# Redesigning a minibinder for a bacterial O-acetyl-ADP-ribose deacetylase

The edge of a β-sheet poses an awkward chemical problem. Its backbone groups and nearby charges are already comfortable in water, so a binder has to replace the hydrogen bonds it displaces while covering whatever nonpolar surface it can reach. Our site, on a bacterial O-acetyl-ADP-ribose deacetylase, included such an edge with its flanking loops and helices.

Target sequence: MNQILVTQGDITRLDVECIVNAANRSLLGGGGVDGAIHRAAGPGLLAECRTLHGCETGEAKITKGYDLKAGYVIHTVGPIYSGTAQDERLLASCYRNSLELARSHDIHSIAFPAISTGVYGYPLEEAVPIAVETVRAWLAGHQDYPMTVVLCCFNRRAYDLYRRAVNEP

Starting minibinder, 67 residues: QRRRRRRRIEEEQRKLVERIARQKQEDVQRALQRLAASNDPDDDPYFSGYQSPEDLTPEVTVVNVDQ

Computed backbone of the complex, before any changes:
């Protein structure tokens, strides 16, 4: 049974196989969830990230999880918000590409932060439907592959928006 | 034995939901302790998202995608 979970919490503490990092194009760390993941994973994560030579917007790359409970980290780069249809496509691409990487690495549980909603400026009310619709569509297209998706929210407002969105038909 | 592996994965997914719910309860207790003690925010990046007890959600929402 494929499931979507919504929880407010610290993504670095989740006991899932893979967590997703909202990264910048350099993959060399930053603030917000990116900084928290690097701190929790320890210095090996940055060392592996250096070998990846960056990541383009909408794309995703995978590393080991190092000192995290998760065995893998998928680093994805969301769009800097400009209010365009391209931003929507790039944000959806982050979710789709991360799920495909997880599947190709035999990963059956993955947790996402709210990509692009921090300093990148994507309004939460717009980002949440894109995330939920993309995840639902991917799960619907891969019913033969067991996958649990956790949408890990930073605050109560994000949790309430995700909770409403996942419960809508 | 691909069927056996798939059944094991599905069983692990069911147990995962239980573990996430339990960890959520533990994390809520940690956050409440930090708010009461006004402790070092550098010890828990989760703390930066909570200003008061009403900022905490007590539950995990679970939706089955069965289409």
């Amino acid at each position: 049974m494929n499931q979507i979970l919504v929880t407010q919490g610290d993504i670095t503490r989740l006991d899932v196989e893979c967590i997703v990092n909202a990264a910048n194009r350099s993959l060399l760390g930053g603030g917000g969830v990116d900084g928290a993941i690097h701190r929790a994973a320890g210095p090996g994560l940055l060392a592996e990230c250096r070998t990846l030579h960056g990541c383009e917007t909408g794309e995703a790359k995978i590393t080991k999880g190092y000192d995290l409970k998760a065995g893998y980290v998928i680093h994805t780069v969301g769009p800097i918000y400009s209010g365009t249809a391209q931003d929507e496509r790039l944000l959806a691409s982050c979710y789709r590409n991360s799920l495909e990487l997880a599947r190709s690495h035999d990963i059956h549980s993955i947790a996402f932060p709210a990509i692009s909603t921090g300093v990148y400026g994507y309004p939460l009310e717009e980002a949440v439907p894109i995330a939920v619709e993309t995840v639902r569509a991917w799960l619907a297209g891969h019913q033969d592959y067991p996958m649990t998706v956790v949408l890990c929210c930073f605050n109560r407002r994000a949790y309430d928006l995700y909770r409403r969105a996942v419960n809508e038909p | 034995q691909r069927r056996r592996r798939r059944r094991r994965i599905e069983e692990e997914q069911r147990k995962l939901v239980e573990r996430i719910a339990r960890q959520k309860q533990e994390d809520v207790q940690r956050a409440l302790q930090r708010l009461a003690a006004s402790n070092d925010p550098d010890d828990d990046p989760y703390f930066s998202g909570y200003q008061s007890p009403e900022d905490l959600t007590p539950e995990v929402t679970v939706v089955n995608v069965d289409q």

All structures and binding effects here were predicted, not measured, and may be mistaken.

The binder laid a long helix across the site, then returned through a loop to a short strand paired with target I4 and V6. Each mutant was built on, and compared with, the current lead, meaning the best design up to then. Residues belong to the binder unless marked as the target's.

## 1. D27G

D27, in the helix, formed a salt bridge with target R13. Replacing it with glycine was predicted to be severely damaging, and no reliable bound structure emerged. Glycine removed the charge and also favors helices poorly, so either effect could have been responsible.

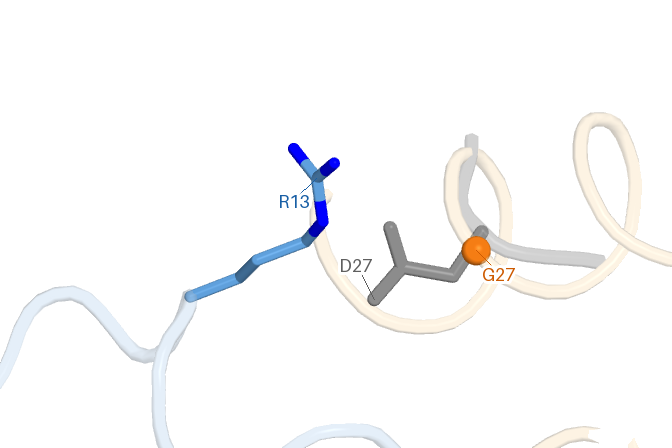
D27G beside target R13, with the old side chain gray, the new one orange and target residues blue. Only one of the repeated predictions is pictured each time, with dashes for its possible hydrogen bonds; the discussion ignores those that don't recur across predictions.

## 2. Y46G

The loop residue Y46 rested against target G9 and D10. The glycine mutant scored above the start and became the current lead. G46 made no lasting contact, while E10 gained a hydrogen bond to the backbone of target M1. Removing the ring may have let the binder settle differently.

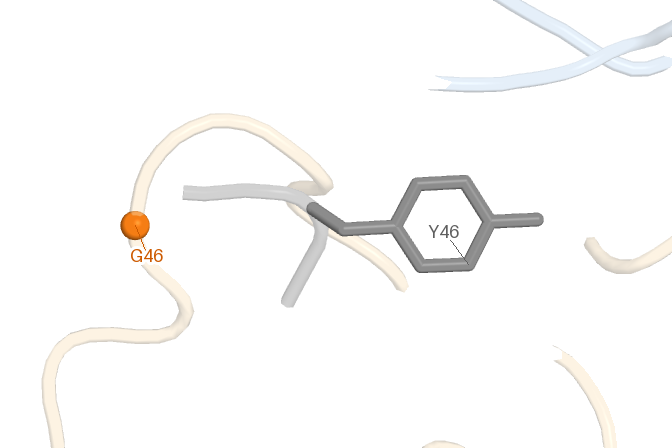
Y46G, with the old binder overlaid on the new pose and no target residue close enough to draw.

## 3. K24Q and D27E

In the helix, K24 hydrogen-bonded to the backbone of target Q8, while D27 now only grazed target R13. The double mutant was predicted to bind more weakly. Q24 bonded to target T7 instead, and E27 remained marginal. Losing the backbone bond may have mattered, but the two mutations could not be separated.

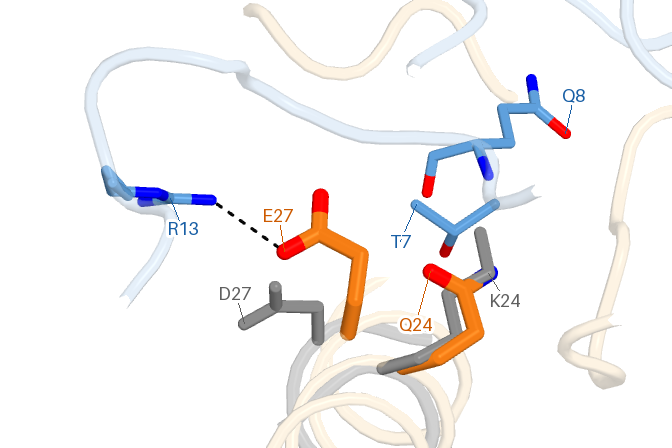
K24Q and D27E with target T7, Q8 and R13.

## 4. R6Q and D27M

R6, early in the helix, bonded to the backbone of target Q143 and lay against target D144; D27 skimmed target R13. This mutant scored far below the current lead, with no trustworthy pose. Both mutations removed a charge near an opposite one, a plausible shared cost.

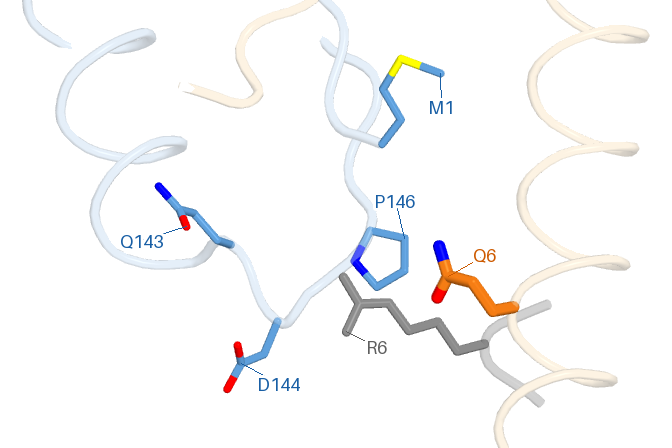
R6Q with target M1, Q143, D144 and P146.

## 5. Q13N and T57V

Helical Q13 hydrogen-bonded to target T148 and the target H108 backbone, and packed against target P146 and M147. T57, in the loop, bonded to target Q8 and touched target R156 and Y159. Together the mutations were predicted to be advantageous, and both were kept.

The shorter N13 retained both hydrogen bonds. V57 gave up its side-chain bond but kept the backbone bond and the packing. Perhaps the amide fitted more snugly, or a methyl group suited the loop site better than a hydroxyl.

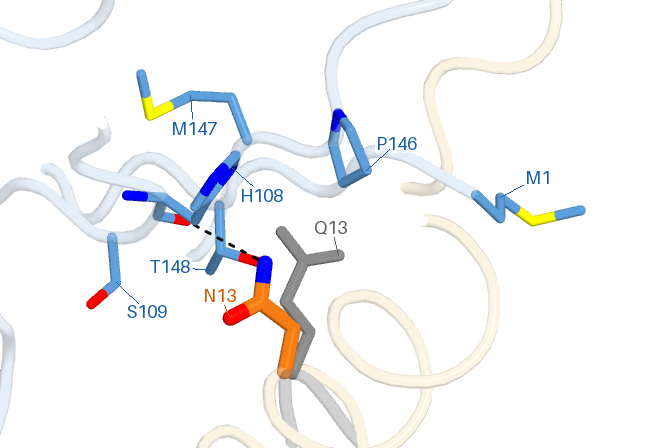
Q13N with target H108, P146, M147 and T148.

## 6. N13D

Next, the amide bonding to target H108 and T148 became a carboxylate of nearly identical shape. Predicted binding was far weaker. Both bonds vanished, as did the contacts of R5 with target D106, R6 with target P146 and I9 with target H108. Aspartate's side chain cannot donate a hydrogen bond, so this spot probably needed a donor to hold the helix in place.

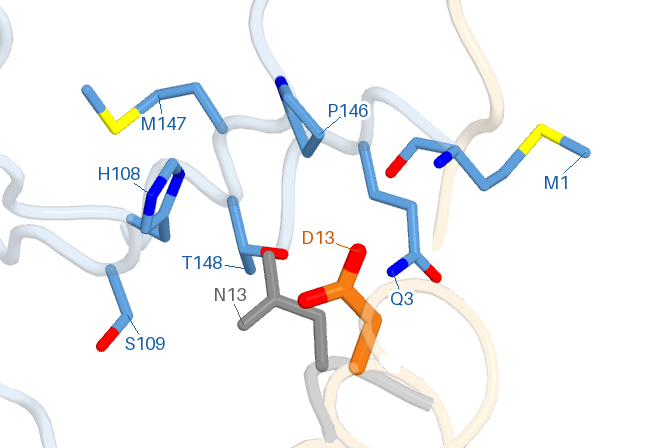
N13D with target M1, Q3, H108 and T148.

## 7. E10P and E54N

E10 bonded to the target M1 backbone and packed on target P146, and the loop residue E54 used its backbone to bond to target R156. The pair was predicted to be highly damaging. N54 preserved its bond, but P10 lost its hold, and R5, R6 and I9 shed contacts too. Proline distorting the helix was the likelier cause, though it was not tested alone.

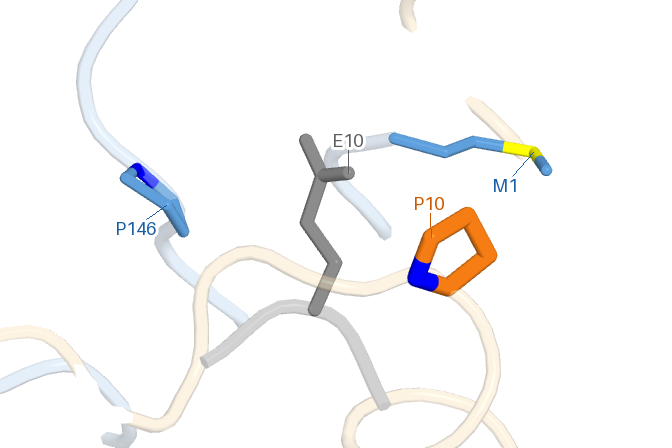
E10P with target M1 and P146.

## 8. N13D, T61F and N64D

Besides N13, with its two hydrogen bonds, this mutant changed two strand residues: T61, bonded to target V6 and Y159, and N64, touching target M1 and Q3. It scored far below the current lead. F61 kept the strand pairing and packed against target Y159, R163 and N167, and D64 still bonded to target Q3. But the helix lost the same contacts as with N13D alone, which could have explained the whole drop.

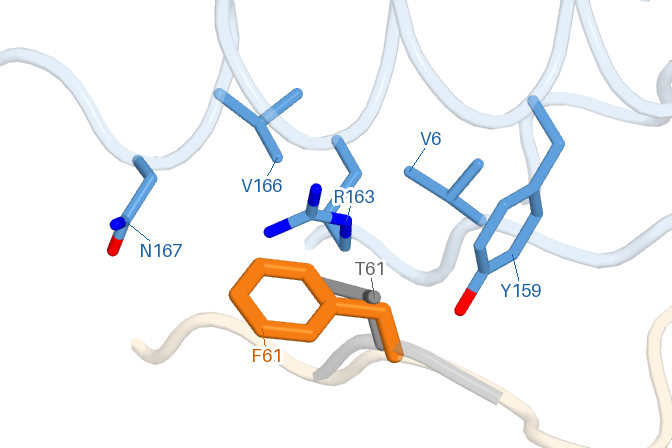
T61F with target V6, Y159, R163 and N167.

## 9. I9V and K24L

I9 sat against target H108 and P146, and K24 bonded to the target Q8 backbone. Weaker binding was predicted for this mutant. V9 kept both neighbors, whereas L24 hardly reached the target and I20 slipped off target L5. Leucine's inability to replace lysine's hydrogen bond was one possible cause, and valine's smaller surface another.

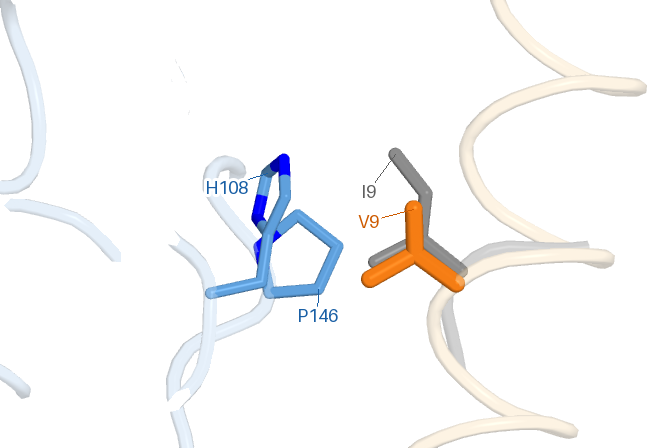
I9V with target H108 and P146.

## 10. D66N

Near the C-terminus, D66 leaned on target M1. Asparagine was predicted to be tolerated, leaving the current lead unchanged. It bonded to the target L139 backbone and touched target Q143, but contacts at a presumably mobile chain end may have been worth little.

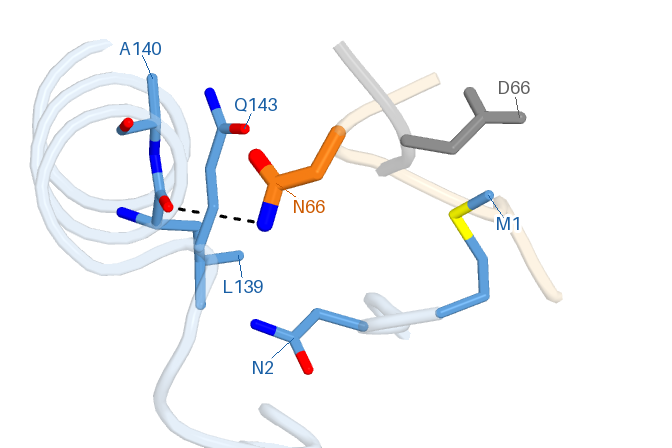
D66N with target M1, L139 and Q143.

## 11. D66S

The same aspartate, resting on target M1, was then shortened to serine. This mutant scored about level with the current lead and was not kept. S66 only brushed the methionine, again suggesting that this position contributed little.

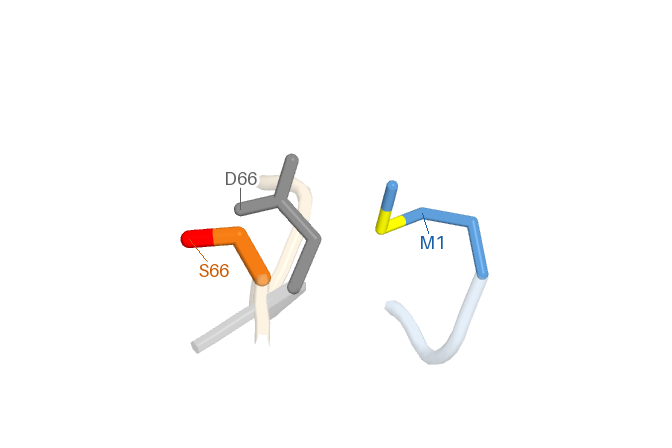
D66S with target M1.

## 12. K24E

Here the lysine bonded to the target Q8 backbone had its charge reversed. The mutant was predicted to bind much more weakly. E24 bonded to target T7 and packed on target Q8, but the backbone bond was gone. A carboxylate cannot donate to a backbone carbonyl, although the contacts alone did not explain so large a loss.

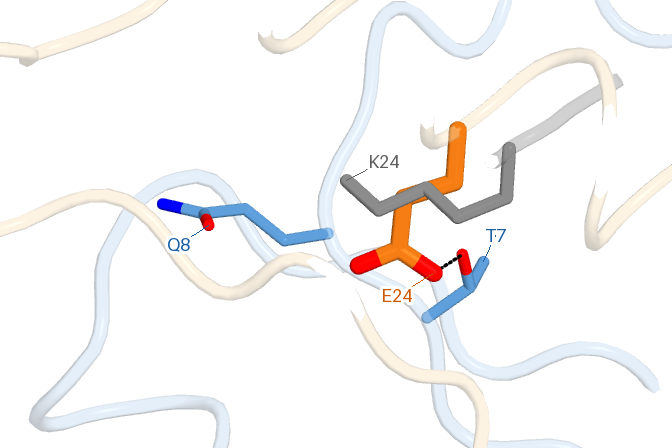
K24E with target T7 and Q8.

## 13. V57W

V57 packed among target Q8, R156 and Y159, with a backbone bond to the glutamine. Tryptophan was predicted to be tolerated, without displacing the current lead. It extended the packing to target N155, but its own backbone bond and that of E54 disappeared. The gains and losses may have cancelled.

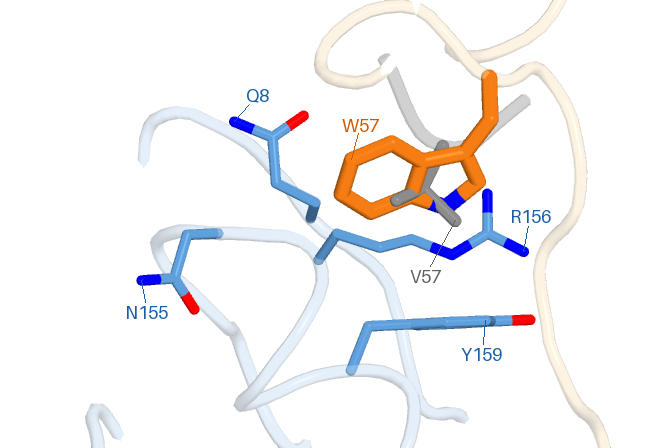
V57W with target Q8, N155, R156 and Y159.

## 14. R5H, R6E and V65W

R5 and R6 formed salt bridges with target D106 and D144, respectively, while V65, just past the strand, bonded to the target N2 backbone and packed on target I4 and L139. The triple mutant scored below the current lead. Both bridges were lost; W65 kept its backbone bond and reached target A140 but left target I4. The charge changes were a plausible cause, though not isolated here.

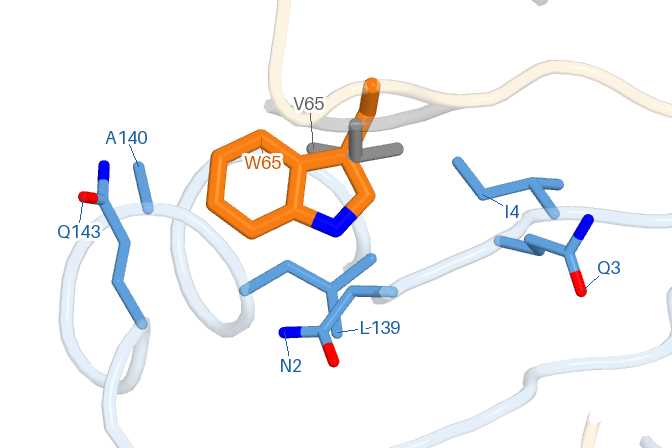
V65W with target N2, I4, L139 and A140.

## 15. R6E

This mutant changed only R6, which touched target Q143, D144 and P146. The mutation was predicted to be damaging. E6 retained just the proline contact, and an acid near target D144 probably turned attraction into repulsion.

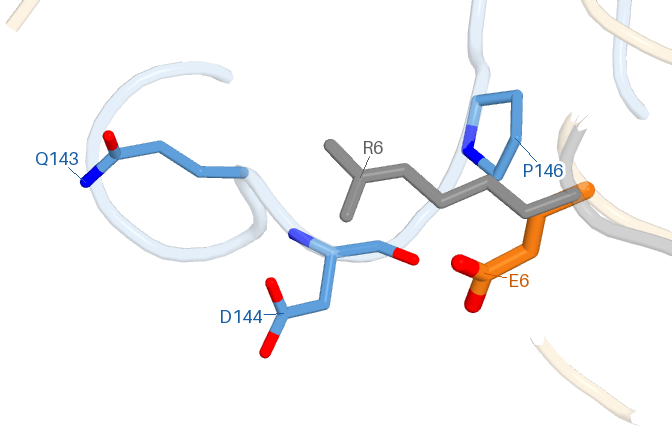
R6E with target Q143, D144 and P146.

## 16. K24Q

K24, still bonded to the target Q8 backbone, now became glutamine on its own. The mutant was predicted to bind more tightly and became the current lead. Q24 kept that bond, and T61 regained packing against target R163. Unlike leucine or glutamate, glutamine could still donate a hydrogen bond, though the contacts left its advantage over lysine unclear.

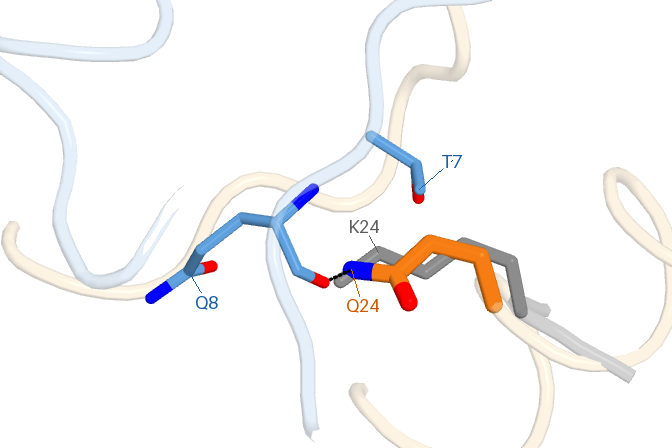
K24Q with target T7 and Q8.

## 17. Y50W and E59Y

In the loop, Y50 hydrogen-bonded to and packed on target Q8, while E59 lay at the fringe of target V6 and Y159. The mutant scored far below the current lead. W50 left the glutamine and merely grazed target F154, and Y59 gained nothing. The lost tyrosine contact was the more obvious suspect, but neither mutation was tested separately.

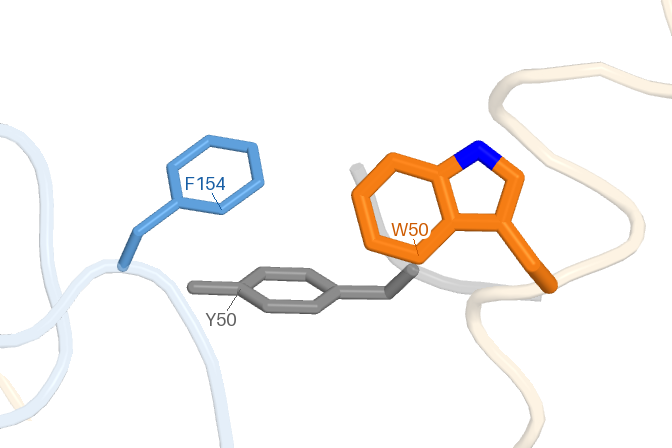
Y50W with target F154, the old binder overlaid on the new pose.

## 18. D27E

In the current lead, D27 again formed a salt bridge with target R13. Lengthening it was predicted to be tolerated, with no gain, so aspartate stayed. E27 kept the bridge, suggesting that charge mattered more than length. Q24 with E27 had scored below the lead in the third mutant, before Q13N and T57V, so their effect apparently depended on context.

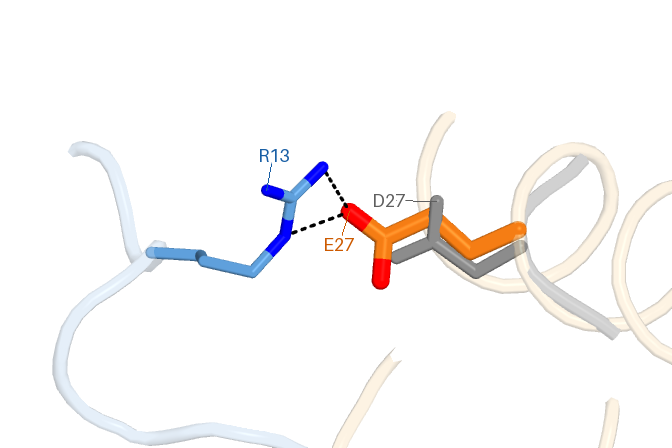
D27E with target R13.

## 19. E10Y, E12R and E54R

E10 packed on target P146, E12 had no stable partner, and E54 bonded through its backbone to target R156. The combination was predicted to be advantageous and was kept. Y10 packed against target M1 and P146 and bonded to the target Q143 backbone, which R6 released. R12 formed a salt bridge with target E17, and R54 kept its backbone bond. Aromatic packing and charge pairing could both have helped, but no single mutation could be credited.

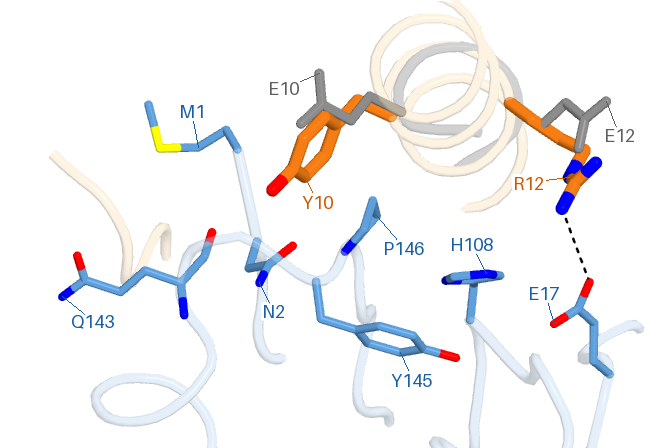
E10Y and E12R with target M1, E17, Q143 and P146.

## The final design and the target's preferences

That mutant was the best overall. Carrying E10Y, E12R, Q13N, K24Q, Y46G, E54R and T57V, it scored far above the start, with a confidently predicted interface.

Final sequence: QRRRRRRRIYERNRKLVERIARQQQEDVQRALQRLAASNDPDDDPGFSGYQSPRDLVPEVTVVNVDQ

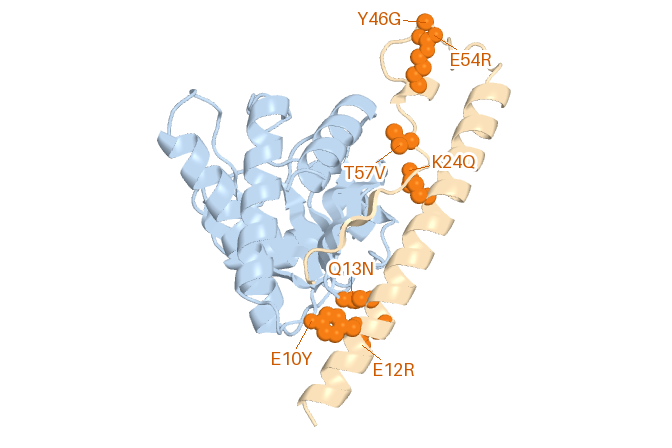
The final complex, with the target pale blue, the binder pale orange and the changed side chains as orange spheres.

The predictions favored hydrogen-bond donors at two helix positions: an amide at 13 for target H108 and T148, and glutamine at 24 for the target Q8 backbone. They also favored complementary charges, with arginines at 5, 12 and 19 facing target D106, E17 and D15, and an acid at 27 facing target R13.

Nonpolar contacts filled the gaps, with I9 and Y10 on target P146, V17 and I20 on target L5, and V57 against target Y159. Residues 61, 63 and 65 paired their backbones with target V6, I4 and N2, although that pairing was never directly tested. Position 46 did better without its ring, and 66 was permissive.

The predictions argued against acids at 6, 13 and 24 and glycine at 27. Less directly, they warned against proline within the helix and against giving up Y50. Bulkier side chains were not reliably favored, especially when they cost an existing hydrogen bond.